Researcher: The target is the ATP synthase epsilon chain from Planctomycetota: MIDSAPLDAGTGFPYHFGMAKAPLHCNVITPERQVLETDAVSVVLPAHDGLIGVLDKRAPLLCELGTGVLRVETDAGKTQQVFVDGGFAQVHKNEITILTERAALAENITSADAHKALDAANAMPAKDEATATAKQRAIARAKAQIAIAGK

The starting design is a 75-residue minibinder: EEEEEEEEETEEELLELLLRLLKRFGKYVGRRLLRLLMRILEKNKDNPKIKRDIKRFLKDLPELDDDSDYFDYYQ

A model of the two together, with the target as the first chain:
Amino acid sequence: MIDSAPLDAGTGFPYHFGMAKAPLHCNVITPERQVLETDAVSVVLPAHDGLIGVLDKRAPLLCELGTGVLRVETDAGKTQQVFVDGGFAQVHKNEITILTERAALAENITSADAHKALDAANAMPAKDEATATAKQRAIARAKAQIAIAGK
Amino acid sequence: EEEEEEEEETEEELLELLLRLLKRFGKYVGRRLLRLLMRILEKNKDNPKIKRDIKRFLKDLPELDDDSDYFDYYQ
Repeated sequence: MIDSAPLDAGTGFPYHFGMAKAPLHCNVITPERQVLETDAVSVVLPAHDGLIGVLDKRAPLLCELGTGVLRVETDAGKTQQVFVDGGFAQVHKNEITILTERAALAENITSADAHKALDAANAMPAKDEATATAKQRAIARAKAQIAIAGK
Repeated sequence: EEEEEEEEETEEELLELLLRLLKRFGKYVGRRLLRLLMRILEKNKDNPKIKRDIKRFLKDLPELDDDSDYFDYYQ
């Protein structure tokens, strides 16, 4: 029970409840490095078959990711966007762990690099089912990066 | 020292958890997830934080009931 602790309109510390809590913790890991680790108010996952929103107390989840943008709201009005290409997302007790082959902060994606990636993907061989799939995945990734860089 | 001992124990625990992953998951989901995890661990073998994060990830996996790709989360 809060024992008549009044709102401290000028005598206490404003942080005695301190903040609108960011109850989620989001961690994005690639084989190269940890790309992002932050507390969050909300996260939108780019699952392979649609977007999944995650708020406080979301039930446990494991899903496969598509190629798209992980959206992380770190506080009111502030958002980080992370491009991801495949992988898996786990939600458990407000911990969100993204494991992906490739990730980049949206701010670090340039139109020039994205167009270079598309040119390289278009040049990839497609002689059998495996190489055709790899080529199409590379094309989709590059197109998504171009779209992110255009914003 | 104690840092090396903690890392070695983490490696053994990670191996056990990875082996349990193969027994719990359907073949398609389990193999794709395992390949990604192994790549992350191999490229970050000198990073104790990432090893701990992966260990927590593996410990917190929900039970898979069947051949589902998702743990009761999609319609």

How does it sit?

Modeller: All structures and binding outcomes here are computed predictions, not measurements. The binder's second and third helices lie across the target's strands. Binder Leu33, Leu36, Leu37, Ile40, Ile50 and Phe57 cover a largely hydrophobic patch that includes target Ile29, Pro31, Phe88 and Leu99. Around it, binder Arg32, Arg39, Lys49 and Arg56 form salt bridges with target glutamates, and the binder's tail reaches target Leu62 and Asp49.

Researcher: The first trial is Tyr70Phe, in that tail. The tyrosine only grazes target Leu62 and Cys63.

Modeller: Predicted affinity is essentially unchanged. The phenylalanine finds no lasting contact, and the hydroxyl seems to contribute little. The starting design stays the running best.

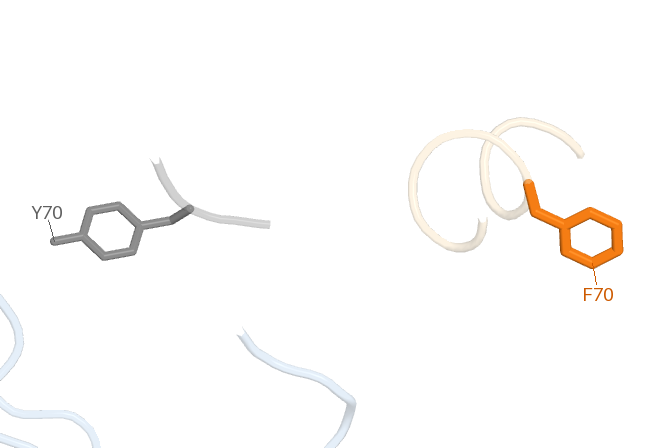
Tyr70Phe with no target residue near enough to draw; close-ups show old side chains in gray, new ones in orange and target residues in blue. Only one of the repeated predictions is pictured each time, with dashes for its possible hydrogen bonds; a bond that most other predictions lack is treated as absent in the text.

Researcher: What about Ile40Pro + Tyr73Phe? Ile40, in the second helix, rests against target Ile29, Pro31 and Leu99, and Tyr73 against target Leu62.

Modeller: Predicted affinity decreases sharply, and the binder can no longer be placed reliably. Proline lacks the backbone NH a helix needs and would also remove central packing, so it is the likelier cause, though the mutations come together.

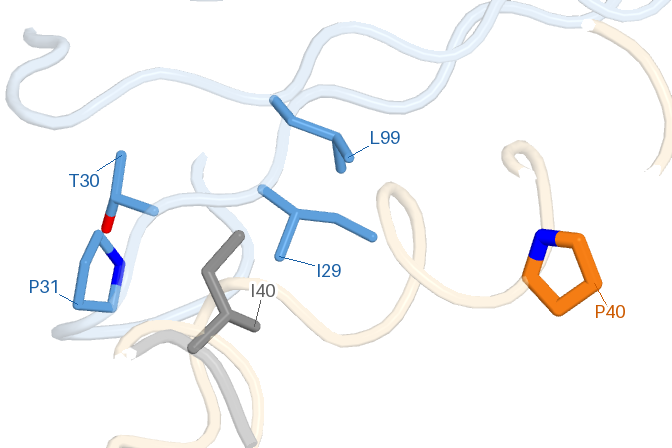
Ile40Pro laid onto the earlier pose, with target Ile29, Thr30, Pro31 and Leu99.

Researcher: And Tyr70Phe + Tyr73Phe, removing the hydroxyls from both tyrosines near target Leu62?

Modeller: The pair ties with the running best in silico. Phe70 now leans on target Leu62 while Phe73 only brushes it. Since Tyr73Phe is tolerated here, suspicion for the previous drop falls further on the proline.

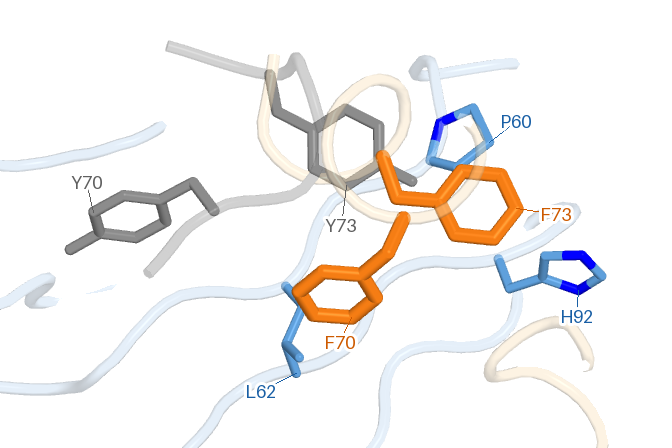
Tyr70Phe + Tyr73Phe with target Pro60, Leu62 and His92.

Researcher: Asp72Arg reverses a charge in the tail, where the aspartate has no stable partner.

Modeller: Predicted affinity increases, making this the running best. Arg72 forms backbone-to-backbone hydrogen bonds with target Leu62 and Glu64, and binder Phe57 gains contact with Leu62. A positive charge may suit the neighbourhood of target Asp49 and Glu64, letting the tail settle along the strand.

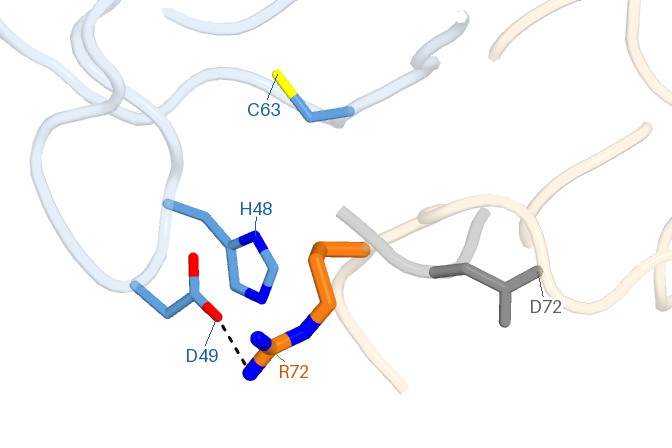
Asp72Arg with target His48, Asp49 and Cys63.

Researcher: Then Arg39Lys, in the second helix? The arginine touches target Pro31 and makes a salt bridge with Glu101.

Modeller: It comes out level in silico and is not kept. Lysine retains both interactions, so either long, positive side chain seems to serve.

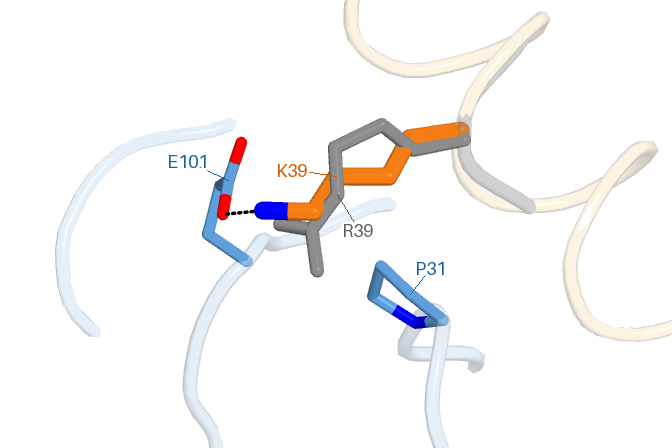
Arg39Lys with target Pro31 and Glu101.

Researcher: Leu33Gly removes a side chain that lies against target Phe88.

Modeller: This underperforms the running best in silico. Glycine hardly reaches Phe88, binder Arg32 loses its salt bridge with target Glu64, and binder Phe25 leaves target Leu62. Lost hydrophobic contact and a more flexible helix could both contribute.

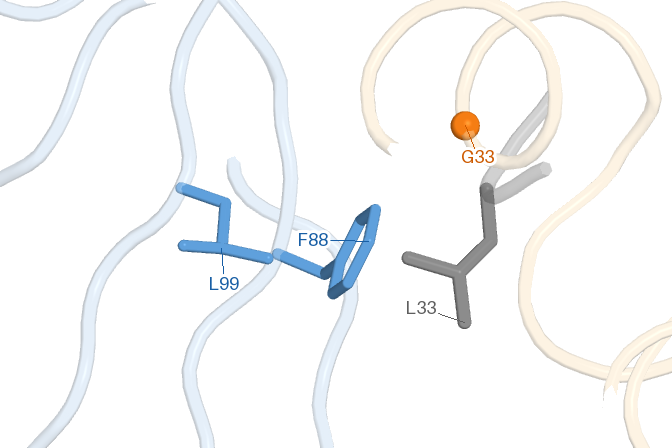
Leu33Gly with target Phe88 and Leu99.

Researcher: How about Leu33Phe + Arg72Lys? Leu33 meets target Phe88, and Arg72 pairs its backbone with target Leu62 and Glu64.

Modeller: Predicted affinity decreases. Phe33 still meets Phe88, but Lys72 has no persistent contact, and binder Phe57 comes away from target Leu62. Positive charge alone may not hold the tail, though this trial cannot apportion the loss.

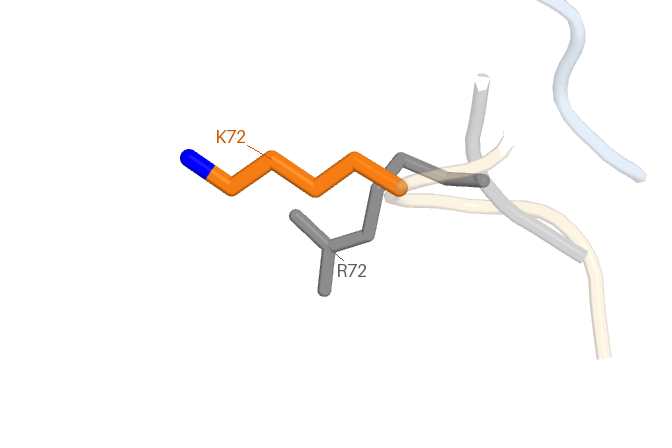
Arg72Lys, with no target residue near enough to draw.

Researcher: Asp53Ile, in the third helix, replaces a residue that hydrogen-bonds to target Asn27.

Modeller: The prediction hardly moves, so Asp53 stays. Isoleucine gives up the hydrogen bond and packs against target Ile29, plausibly an even exchange where polar and nonpolar surface meet.

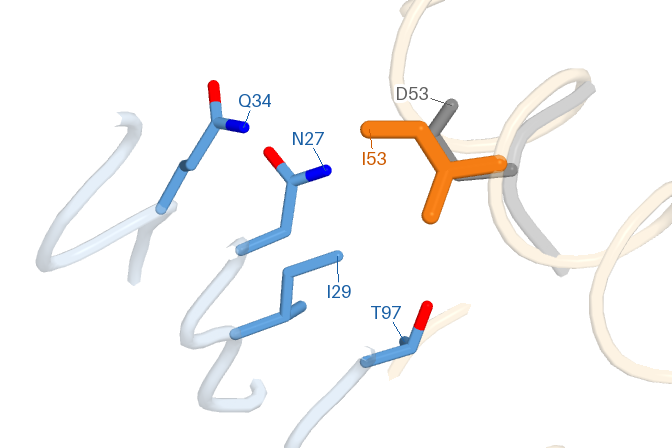
Asp53Ile with target Asn27, Ile29, Gln34 and Thr97.

Researcher: What of Asp69Pro + Tyr70Phe? Asp69 has no regular partner, while Tyr70 now touches target Leu61 and pairs its backbone with Leu62.

Modeller: Predicted affinity holds steady, and neither is carried forward. Both new residues lack lasting contacts. The contacts don't explain why losing those of Tyr70 costs so little.

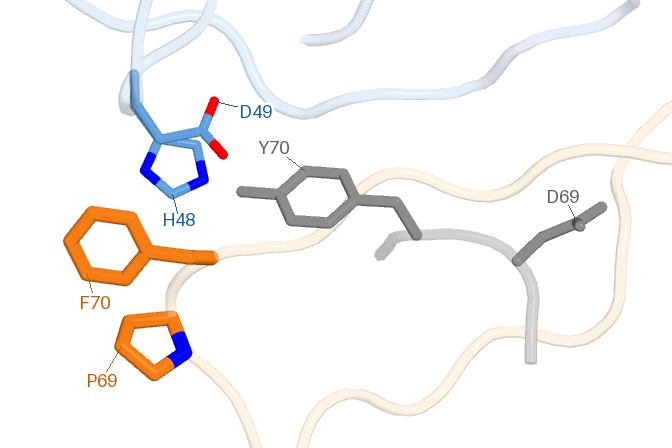
Asp69Pro + Tyr70Phe with target His48 and Asp49.

Researcher: And Pro62Ile + Asp69Pro? Binder Pro62, in the third helix, just skims target Leu62, and Asp69 is unengaged.

Modeller: Nothing appreciable changes in silico, so the running best stands. Neither replacement engages the target, suggesting these positions are peripheral. Binder Tyr70 picks up target Pro60, while binder Phe57 loses target Leu62.

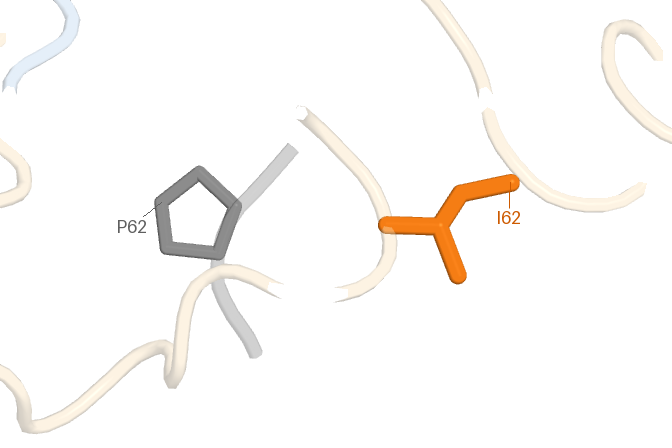
Pro62Ile, with no target residue near enough to draw.

Researcher: Ile50Asn makes a third-helix position polar. The isoleucine sits against target Ile29.

Modeller: The variant underperforms in silico. Asparagine keeps no dependable contact, probably because its short, polar side chain offers little to a hydrocarbon partner.

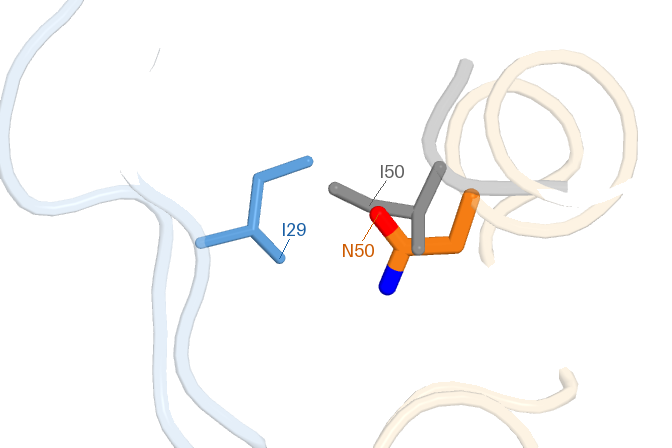
Ile50Asn with target Ile29.

Researcher: What happens with Leu37Glu + Asp53Tyr? Leu37 contacts target Leu99, and Asp53 hydrogen-bonds to target Asn27.

Modeller: Predicted affinity decreases, even though Tyr53 hydrogen-bonds to target Asn27 and Glu37 and packs against Ile29. Binder Glu37 still touches target Leu99, putting a charge against hydrophobic surface. That is a plausible cost, but neither mutation is isolated.

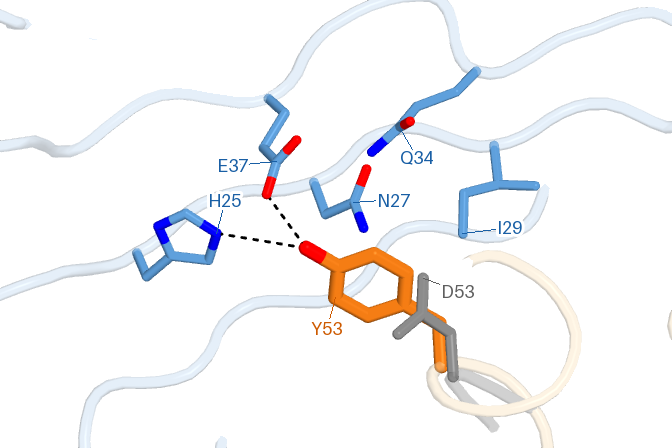
Asp53Tyr with target His25, Asn27, Ile29, Gln34 and Glu37.

Researcher: Asp66Pro + Tyr74Leu changes the tail. Asp66 makes no consistent contact, and Tyr74 lies against target His48.

Modeller: It matches the running best in silico without replacing it. Pro66 stays unengaged and Leu74 packs against target Glu64 instead, so the ring at 74 appears dispensable.

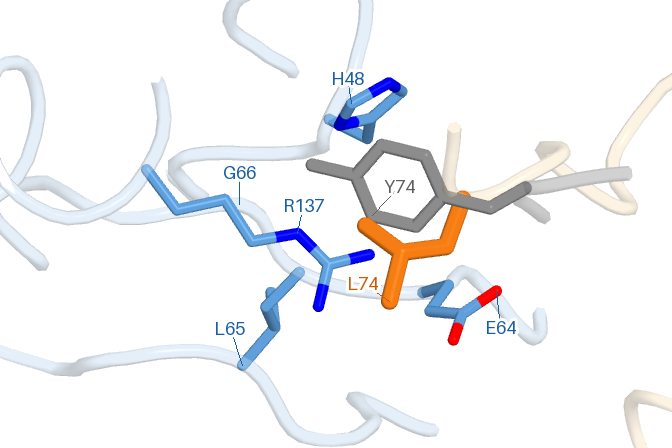
Tyr74Leu with target His48, Glu64, Leu65, Gly66 and Arg137.

Researcher: What does Leu33Phe do alone, replacing the leucine against target Phe88?

Modeller: It underperforms in silico, although the Phe88 contact remains. With glycine also unfavorable, I infer that leucine's size and shape fit this spot. It also means the earlier paired loss cannot be pinned on Arg72Lys.

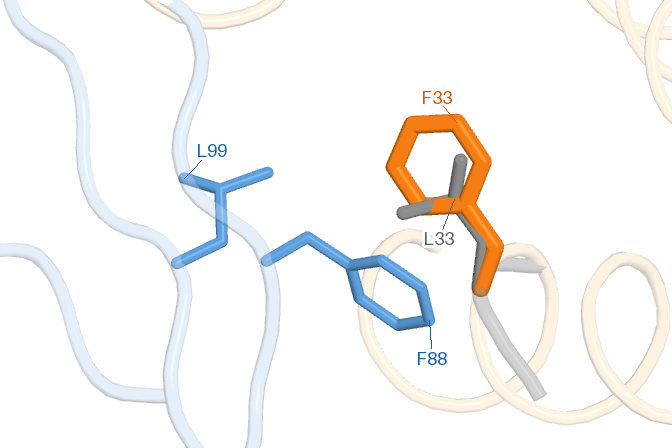
Leu33Phe with target Phe88 and Leu99.

Researcher: Consider Pro62Ala + Tyr73Trp. Binder Pro62 grazes target Leu62, and Tyr73 has a backbone hydrogen bond with target His48.

Modeller: The pair outperforms the running best in silico and takes its place. Trp73 lies across target Leu62 and Glu64, while Ala62 has no stable contact. Binder Leu61 gains a backbone hydrogen bond with target Gln90, though binder Phe25 and Ile54 lose their packing. The larger ring may cover the strand better, and alanine may relax the helix; their shares are unknown.

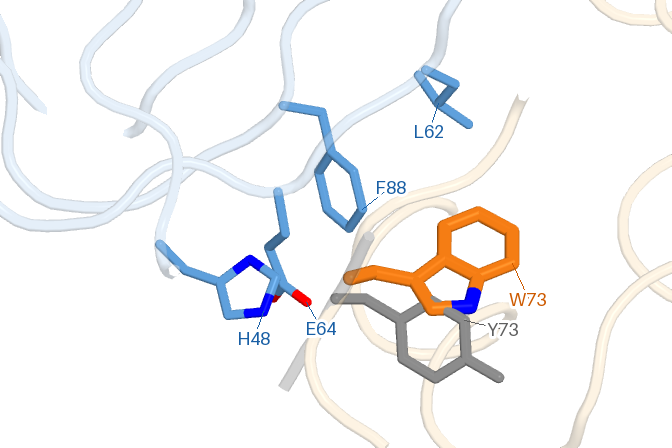
Tyr73Trp with target His48, Leu62, Glu64 and Phe88.

Researcher: Asn44Gln lengthens a second-helix side chain that hydrogen-bonds to the backbone of target Pro31.

Modeller: Predicted affinity stays about the same, and Asn44 remains. Glutamine keeps that bond and also reaches the backbone of target Glu32. At this edge, the added bond may merely replace one with water.

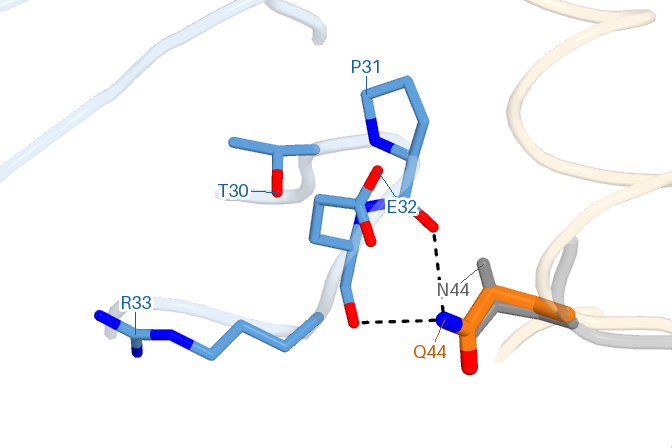
Asn44Gln with target Thr30, Pro31, Glu32 and Arg33.

Researcher: And Leu61Met, in the third helix? The leucine touches target Leu62 and has that backbone bond with Gln90.

Modeller: The two are comparable in silico, so leucine stays. Methionine preserves both contacts, as might be expected of a similarly sized hydrophobic residue.

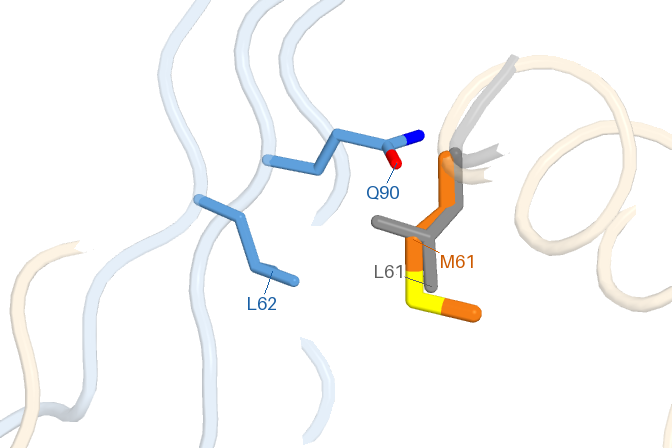
Leu61Met with target Leu62 and Gln90.

Researcher: What about Leu36His + Asp53Ser? Leu36 nestles among target Pro31, Leu99, Thr100 and Glu101. Asp53 hydrogen-bonds to target Asn27 and Gln34, close to the like charge of Glu37.

Modeller: Here predicted affinity decreases. His36 leaves the leucine's partners for target Gly87 and Phe88, while Ser53 keeps the bond to Asn27. Since position 53 tolerated isoleucine, the lost leucine packing is the likelier cause, though that is not isolated.

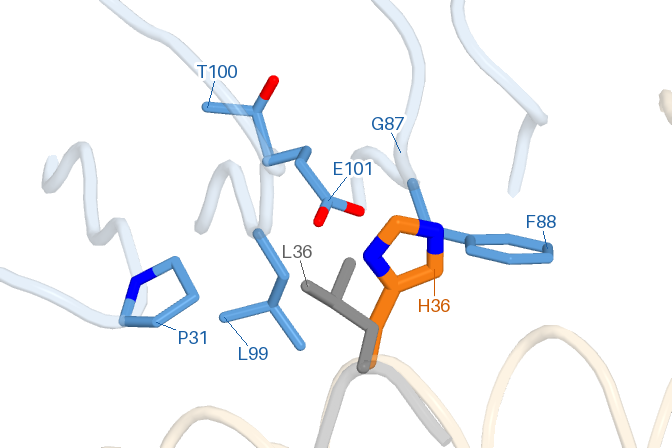
Leu36His with target Pro31, Gly87, Phe88, Leu99, Thr100 and Glu101.

Researcher: Which design is best overall?

Modeller: The one carrying Pro62Ala + Asp72Arg + Tyr73Trp, which outperforms the start in silico and has a confidently modelled interface: EEEEEEEEETEEELLELLLRLLKRFGKYVGRRLLRLLMRILEKNKDNPKIKRDIKRFLKDLAELDDDSDYFRWYQ

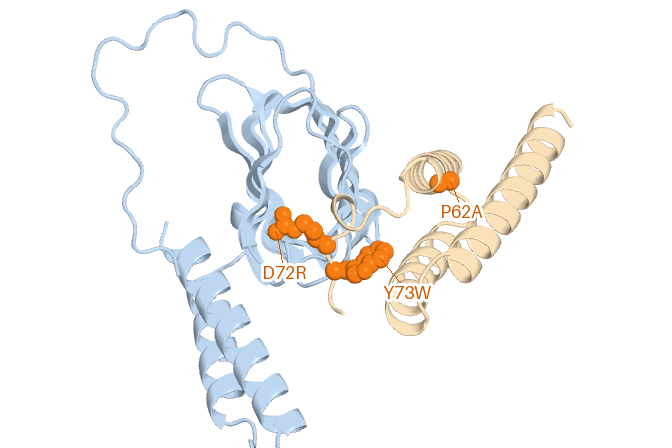
The final complex, with the target pale blue, the binder pale orange and side chains that differ from the start as orange spheres.

Researcher: So what does this target want from a binder?

Modeller: The predictions favor aliphatic side chains on its hydrophobic patch: leucine at binder position 33 against target Phe88, and isoleucine at 50 against target Ile29. Paired mutations suggest also keeping binder Leu36, Leu37 and Ile40 over target Leu99 and Pro31. Binder Phe57 packs there too, but is never varied.

In the tail they favor arginine at 72, which in the final model pairs its backbone with target Leu62 and Glu64 and forms a salt bridge with Asp49. Tryptophan at 73 over the same strand is favored in combination with alanine at 62.

The rim is more permissive: binder position 39 takes arginine or lysine, 44 either amide, 53 aspartate or isoleucine, and 61 leucine or methionine, with no predicted gain from switching. The predictions argue against glycine or phenylalanine at 33 and asparagine at 50 and, from paired mutations only, against proline within the second helix or polar and charged residues on the hydrophobic patch.